Designing a minibinder against a single-stranded DNA-binding protein

The target is the single-stranded DNA-binding protein from Methylomonas.

Target sequence: MHVVIEKDELIKDQITSRKNGQVFYVAEQPALMFVDHSEYPFHFKLRLAFEDSQQARDSVGPVAKGKYMLADSAFAVSRFGELALQITPKHLKPYSVSSAVNIPRSSAA

Starting binder sequence: SREEVKERIRELAQRIKEIAQSPSISVEEYNEAYDIVEEILDIAVANGLISKEEAEDFDVDGLLIQALFQNDPDAFREILRLVKEILDS

This is the structural model for those sequences.
Amino acid sequence: MHVVIEKDELIKDQITSRKNGQVFYVAEQPALMFVDHSEYPFHFKLRLAFEDSQQARDSVGPVAKGKYMLADSAFAVSRFGELALQITPKHLKPYSVSSAVNIPRSSAA
Amino acid sequence: SREEVKERIRELAQRIKEIAQSPSISVEEYNEAYDIVEEILDIAVANGLISKEEAEDFDVDGLLIQALFQNDPDAFREILRLVKEILDS
């Protein structure tokens, strides 16, 4: 399982509470999740910010383009006792691959 | 029929549970959850499962913001409690 960021573009949006008019400022970034045995990625929005001020939201920058693995802290037990996955920028680590040696497929004969 | 209405509400509630399991709740997913809860309330009022006053007192956006963006499990349980009351009516 790994995450790919293809664009350093942010989507800025807001949510306004109808009850009291309070505004929450959101920054999101398109992301792809690749899981084992699936040839097609899952598209999702990585939430970068959820703030009660526009200035706080605007201070958040995008995650750099690249390939990432999940930190172990992305897996947690919910308050209902269920295993849950949470993906925020702090849960993304640069993808780490073991050095792979190209071994020719030759018979030992 | 009343059973068909309740089955529709169960389907809508299941979608809310699926959204709540998203690893990163988006504004689009929030807007979908908002629309779903509003549809549940509209259907329930139209079919006499709850009163209009009870539906109007329910703080849809406040509870959804608390549940989905602020990780407040009591807010999510309150949404599910309302759905259960409607289904048990």

Every structure and every effect on binding described here comes from computation rather than experiment.

Variant 1. For the binder carrying Ser24→Asn + Ile65→Asn + Arg77→Gln, we'd expect binding to be far weaker than the starting design's. Originally, Ser24 sits in a loop against target Phe44 and hydrogen-bonds to the backbone of target Lys45 and Arg47. Ile65 in helix 4 meets target Phe24 and Phe50, while Arg77 in helix 5 rests on target Phe80. The variant cannot be placed reliably on the target. Polar asparagine may suit the aromatic patch at binder position 65 poorly, but the mutations' effects cannot be separated.

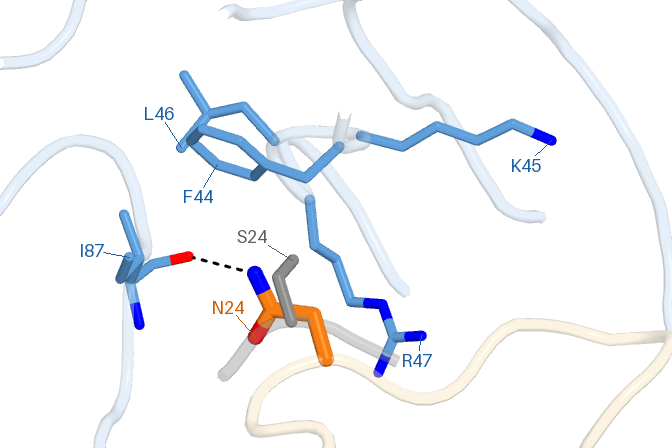
Binder Ser24→Asn, with the old side chain gray, the new one orange, and target Phe44, Lys45, Leu46, Arg47 and Ile87 blue. Dashes in these pictures mark polar contacts in a single prediction; the text counts only contacts that most of the models share.

Variant 2. The Asn71→Asp form of the binder is predicted to grip the target far less tightly. Asn71 lies in a loop and only grazes target Gln86. Aspartate keeps its shape but adds negative charge, and no trustworthy bound arrangement emerges. So faint a contact does not explain so large a loss. The starting design stays.

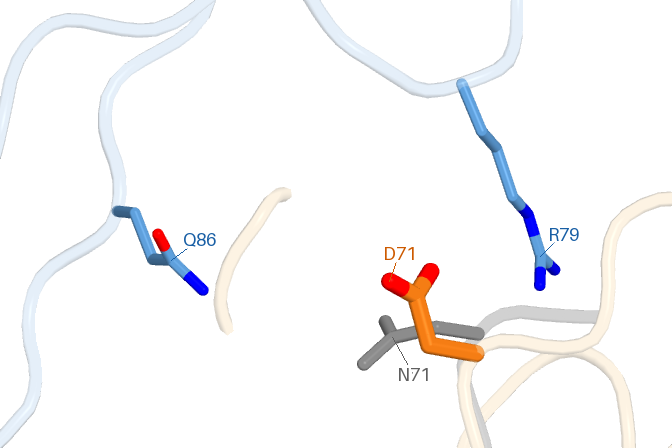
Binder Asn71→Asp with target Arg79 and Gln86.

Variant 3. Consider Arg81→Gln, which improves predicted binding. Neither side chain makes lasting contact with the target from this helix 5 position, so the contacts offer no explanation. Removing a positive charge might help near a target surface rich in arginine and lysine, but that is conjecture. This becomes the best design so far, on which the next variant is built.

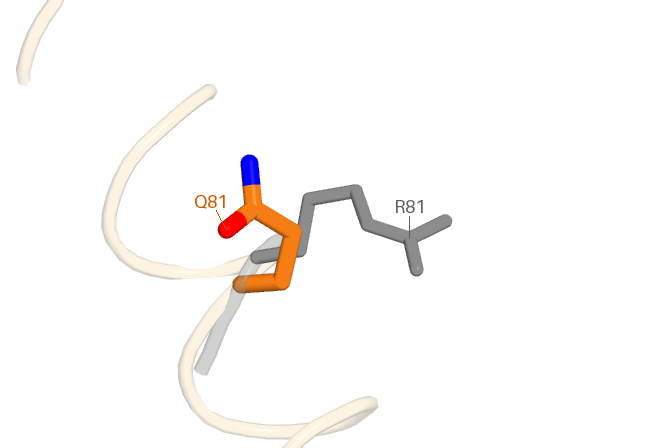
Binder Arg81→Gln, with the old binder laid onto the new pose and no target residue near enough to draw.

Variant 4. Against the best design so far, the Ile65→Leu variant loses heavily on predicted affinity. Ile65 nestles against target Ser17, Phe24 and Phe50, whereas with leucine the binder's placement becomes uncertain. Both side chains are hydrophobic and equal in size, but they branch at different carbons, which suggests that shape matters here. Isoleucine stays.

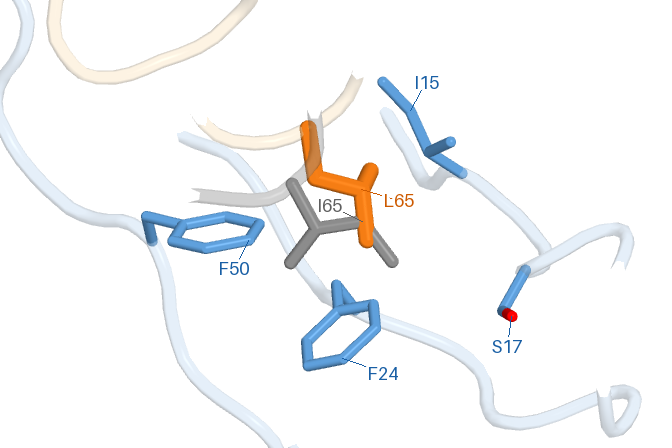
Binder Ile65→Leu with target Ile15, Ser17, Phe24 and Phe50.

Variant 5. On this prediction, Asp74→Asn would make binding much weaker. From helix 5, Asp74 touches target Ser78 and forms a salt bridge with target Arg79. Asparagine is nearly the same shape but neutral, and the variant finds no convincing position on the target. The charge pair is probably an important anchor, and aspartate is retained.

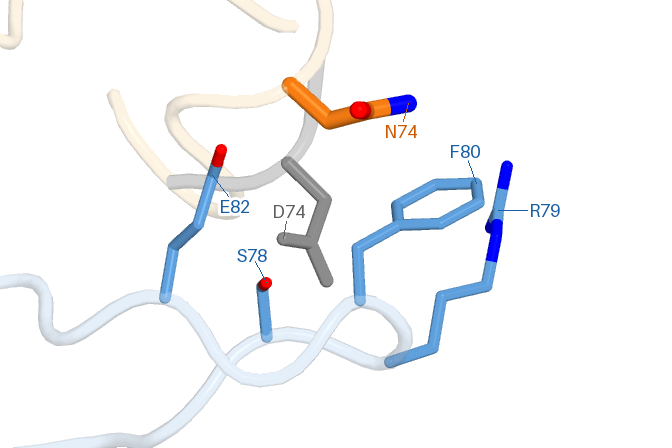
Binder Asp74→Asn with target Ser78, Arg79, Phe80 and Glu82.

Variant 6. For the Leu68→Met + Arg77→Phe variant, we'd expect stronger binding than for the best design so far. In helix 4, Met68 keeps leucine's contacts with target Ile15 and Phe50 and its backbone hydrogen bond to target Arg47, and now also lies against that arginine. Phe77 meets target Phe80 as Arg77 did, plausibly as a better partner for an aromatic ring. Elsewhere, binder Pro23 reaches target Phe42, and target Arg47 trades a hydrogen bond to the backbone of binder Phe69 for one to that of Ile25. Either mutation could be responsible, and both are carried forward.

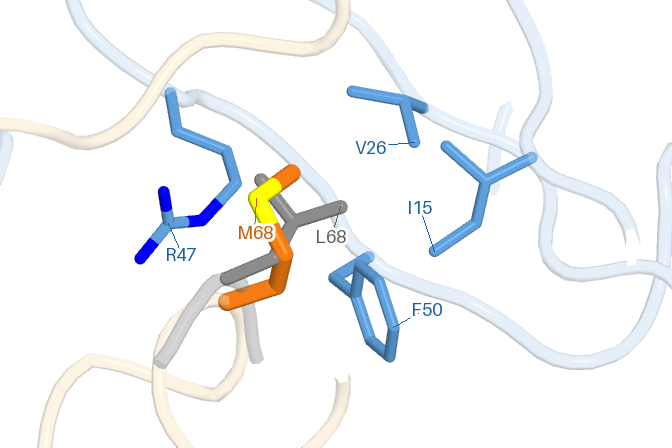
Binder Leu68→Met with target Ile15, Val26, Arg47 and Phe50.

Variant 7. The Tyr30→Arg form of the binder is modelled as holding the target far less tightly. Both side chains touch target Ile15 from helix 2, but arginine brings a positive charge close to target Arg18. The salt bridge from binder Glu38 to Arg18 also disappears, along with some loop contacts. Repulsion between like charges is a likely cause, and Tyr30 stays.

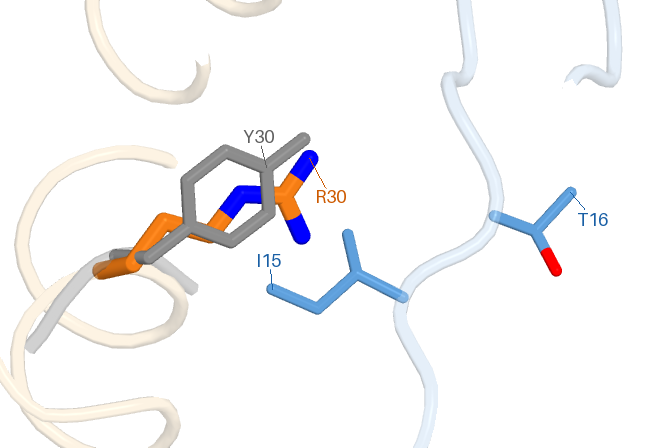
Binder Tyr30→Arg with target Ile15 and Thr16.

Variant 8. Consider Pro73→Lys, which is expected to improve binding. Pro73, in helix 5, only brushes target Gln86. Lysine lies against target Ala84 and hydrogen-bonds to the backbone of target Leu85, so its reach and its ability to donate a hydrogen bond probably help. Among other shifts, binder Pro23 gains contact with target Met33, while binder Ile65 loses target Phe50. Lys73 joins the best design so far.

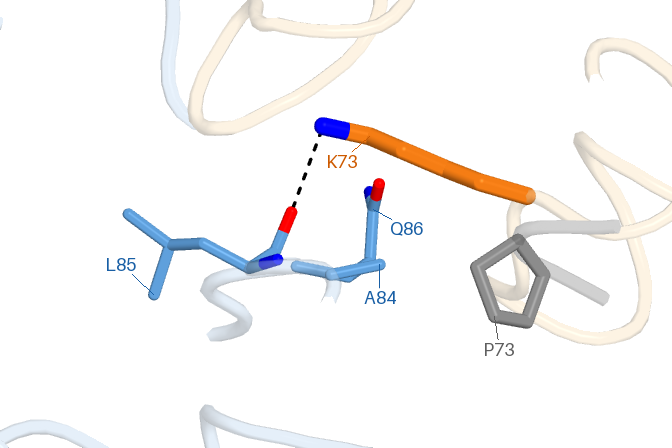
Binder Pro73→Lys with target Ala84, Leu85 and Gln86.

Variant 9. Against the best design so far, the Lys73→Tyr + Asp74→Trp variant falls far behind on computed affinity. Tyr73 touches target Gln86 in place of lysine's contacts with Ala84 and Leu85. Trp74 still leans on target Arg79, but without the salt bridge or the hydrogen bond to its backbone. The bulky rings seem poor substitutes for these polar links, although each one's share of the loss is unknown. Neither is kept.

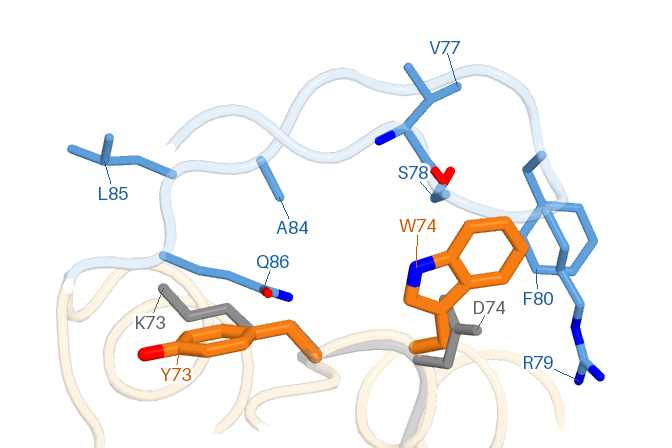
Binder Lys73→Tyr + Asp74→Trp with target Ser78, Arg79, Phe80, Ala84, Leu85 and Gln86.

Variant 10. On this prediction, Lys73→Gln would make binding weaker. Glutamine preserves the hydrogen bond to the backbone of target Leu85 and adds one to target Gln86, but no longer touches Ala84. Binder Pro23, Asp74 and Glu78 also lose some packing. The extra hydrogen bond apparently does not repay the looser fit or the lost charge, so lysine stays.

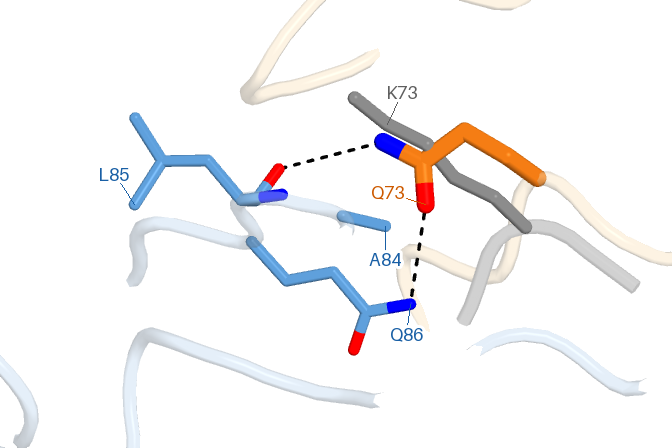
Binder Lys73→Gln with target Ala84, Leu85 and Gln86.

Variant 11. For the Tyr34→Leu variant, we'd expect weaker binding than for the best design so far. Both side chains contact target Arg18 from helix 2, though binder Asp61 loses its packing against target Lys19. A flat aromatic ring may support arginine's charged group better than leucine can. Tyrosine is retained.

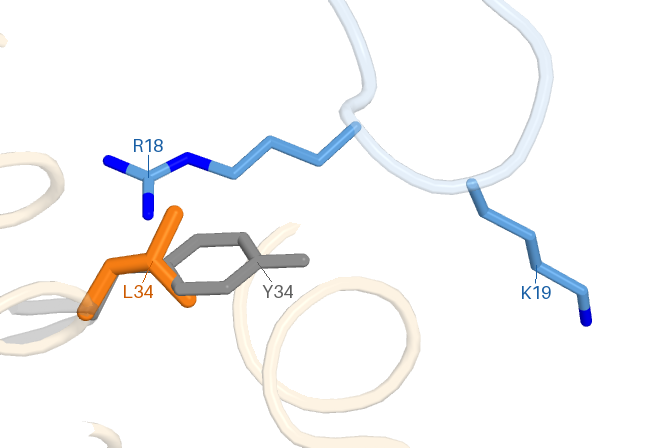
Binder Tyr34→Leu with target Arg18 and Lys19.

Variant 12. The Val27→Ile form of the binder is predicted to grip the target much less tightly. In helix 2, either residue touches target Asp13, Ile15, Val26 and Glu28, and its backbone hydrogen-bonds to that glutamate. These unchanged contacts do not explain the loss, though the site may be too snug for another carbon. Valine stays.

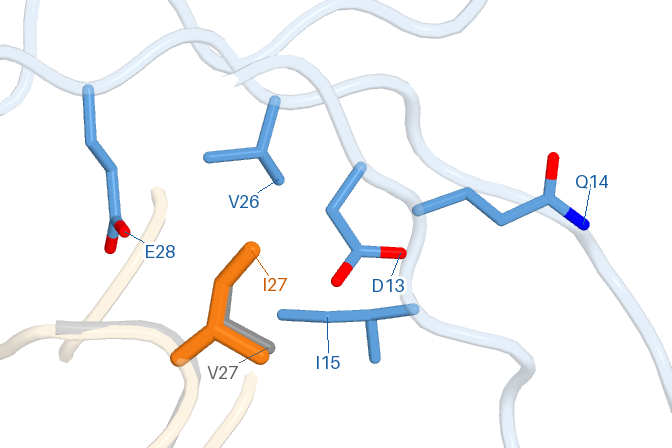
Binder Val27→Ile with target Asp13, Gln14, Ile15, Val26 and Glu28.

Variant 13. Consider Glu78→Gln, which leaves predicted binding about the same. This helix 5 residue gives up its salt bridge with target Arg79 but still rests against target Phe80. Compare the costly neutralization of binder Asp74, which pairs with the same arginine: salt bridges need not be equally valuable. The best design so far keeps Glu78.

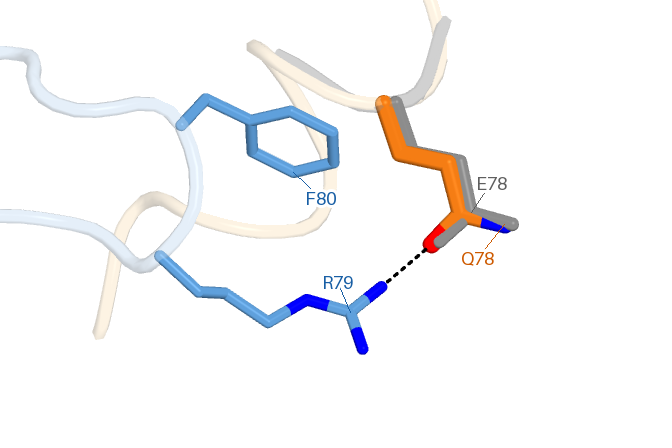
Binder Glu78→Gln with target Arg79 and Phe80.

Variant 14. Against the best design so far, the Ile25→Thr + Ile65→Val variant loses by a wide margin on predicted affinity. In the loop, Thr25 keeps the hydrogen bond from its backbone to target Arg47. Val65 retains target Phe24 and even regains Phe50, so the contacts do not account for the result. Both mutations trim hydrophobic bulk, which might loosen the interface or the binder's own fold. Neither is adopted.

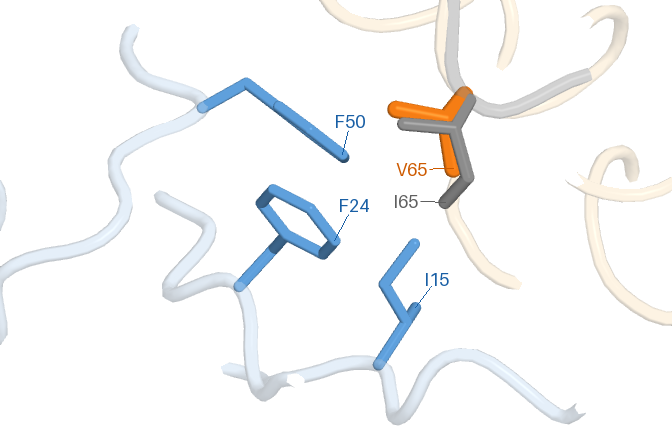
Binder Ile65→Val with target Ile15, Phe24 and Phe50.

Variant 15. On this prediction, Val27→Thr would make binding essentially no different. Threonine loses packing against target Val26 and Glu28, but keeps the backbone hydrogen bond to that glutamate and adds a side-chain one. The binder's own Glu28 gains a salt bridge with target Lys45. Since threonine is about valine's size and isoleucine is larger, size seems to matter more than polarity here. Val27 remains.

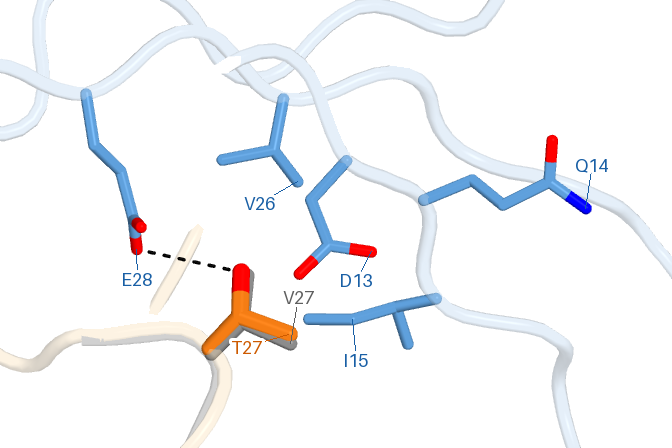
Binder Val27→Thr with target Asp13, Gln14, Ile15, Val26 and Glu28.

Variant 16. For the Pro23→Val + Asp59→Leu + Asp74→Glu variant, we'd expect far weaker binding than for the best design so far. In the loop, Val23 still meets target Met33, Phe44, Leu85 and Ile87, but loses proline's contact with Phe42 and its backbone-to-backbone hydrogen bond with Ile87. In another loop, Leu59 forfeits the salt bridge with target Lys19. Glu74 keeps its polar links to target Arg79 but no longer lies against it. Any of these changes could contribute, and none is carried forward.

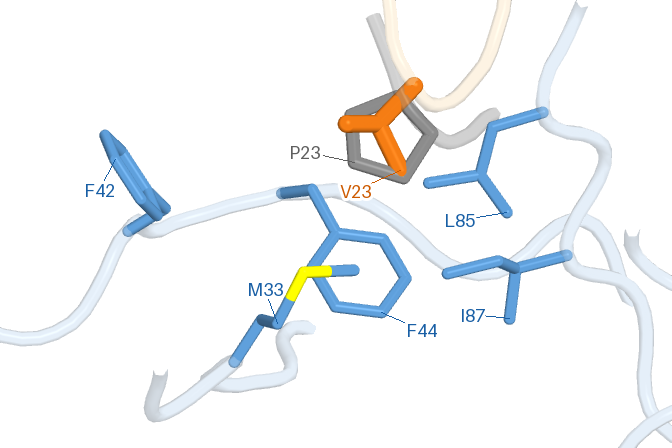
Binder Pro23→Val with target Met33, Phe42, Phe44, Leu85 and Ile87.

Variant 17. The Glu38→Met form of the binder is expected to hold the target less tightly. Glu38 in helix 2 forms a salt bridge with target Arg18, whereas methionine finds no consistent partner. Binder Asp35 loses its bridge to Arg18 too, and a new hydrogen bond from binder Tyr30 apparently cannot compensate. This arginine seems to favor acidic neighbors, and Glu38 stays.

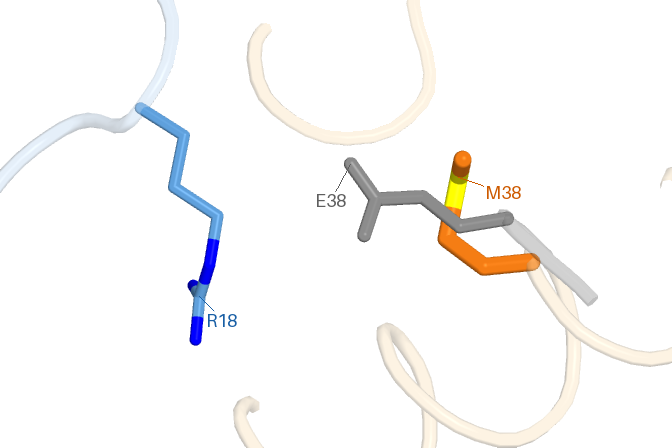
Binder Glu38→Met with target Arg18.

Variant 18. Consider Lys17→Arg + Asp61→Glu + Phe69→Arg, which together improve predicted binding. Binder position 17, in helix 1, has no persistent target contact before or after. In helix 4, Glu61 preserves aspartate's contacts with target Ser17, Arg18 and Lys19, except the hydrogen bond to the Lys19 backbone. Arg69 lies against target Phe50 as phenylalanine did and adds a salt bridge with target Asp52, while binder Ile65 regains Phe50. The new bridge is a plausible contributor, but no variant isolates it. All three mutations are kept.

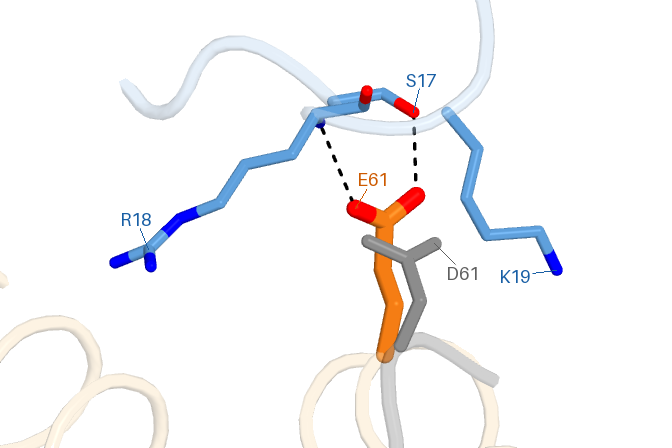
Binder Asp61→Glu with target Ser17, Arg18 and Lys19.

Variant 18 is the best design overall, with a confidently modelled interface and far stronger predicted binding than the start. It carries Lys17→Arg + Asp61→Glu + Leu68→Met + Phe69→Arg + Pro73→Lys + Arg77→Phe + Arg81→Gln.

Final binder sequence: SREEVKERIRELAQRIREIAQSPSISVEEYNEAYDIVEEILDIAVANGLISKEEAEDFDVEGLLIQAMRQNDKDAFFEILQLVKEILDS

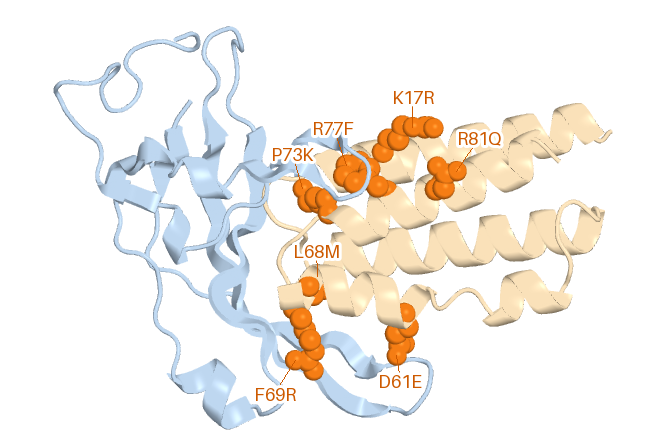
The whole final complex, with the target pale blue, the binder pale orange, and side chains that differ from the start as orange spheres.

The predictions favor a binder that meets this target's basic residues with acids. Binder Asp74 opposite target Arg79 is the clearest case, followed by binder Glu38 opposite target Arg18, while the charge at binder position 78 appears dispensable. They also favor lysine at binder position 73, reaching the backbone of target Leu85, and tyrosines at 30 and 34, beside target Ile15 and Arg18. Binder Asp59 and Arg69 pair with target Lys19 and Asp52, though their individual worth is untested.

For packing, the predictions favor particular shapes: isoleucine at binder position 65 against target Phe24 and Phe50, and a small branched valine or threonine at 27. The best design also sets Pro23 into the target's hydrophobic patch around Phe44 and Ile87, Met68 against target Phe50, and Phe77 against target Phe80, although these positions change only in combinations.

The changes to avoid, on these predictions, are placing positive charge near target Arg18, neutralizing binder Asp74 or Glu38, turning binder Asn71 into aspartate, and assuming that a similar hydrophobic residue will do at binder position 27 or 65.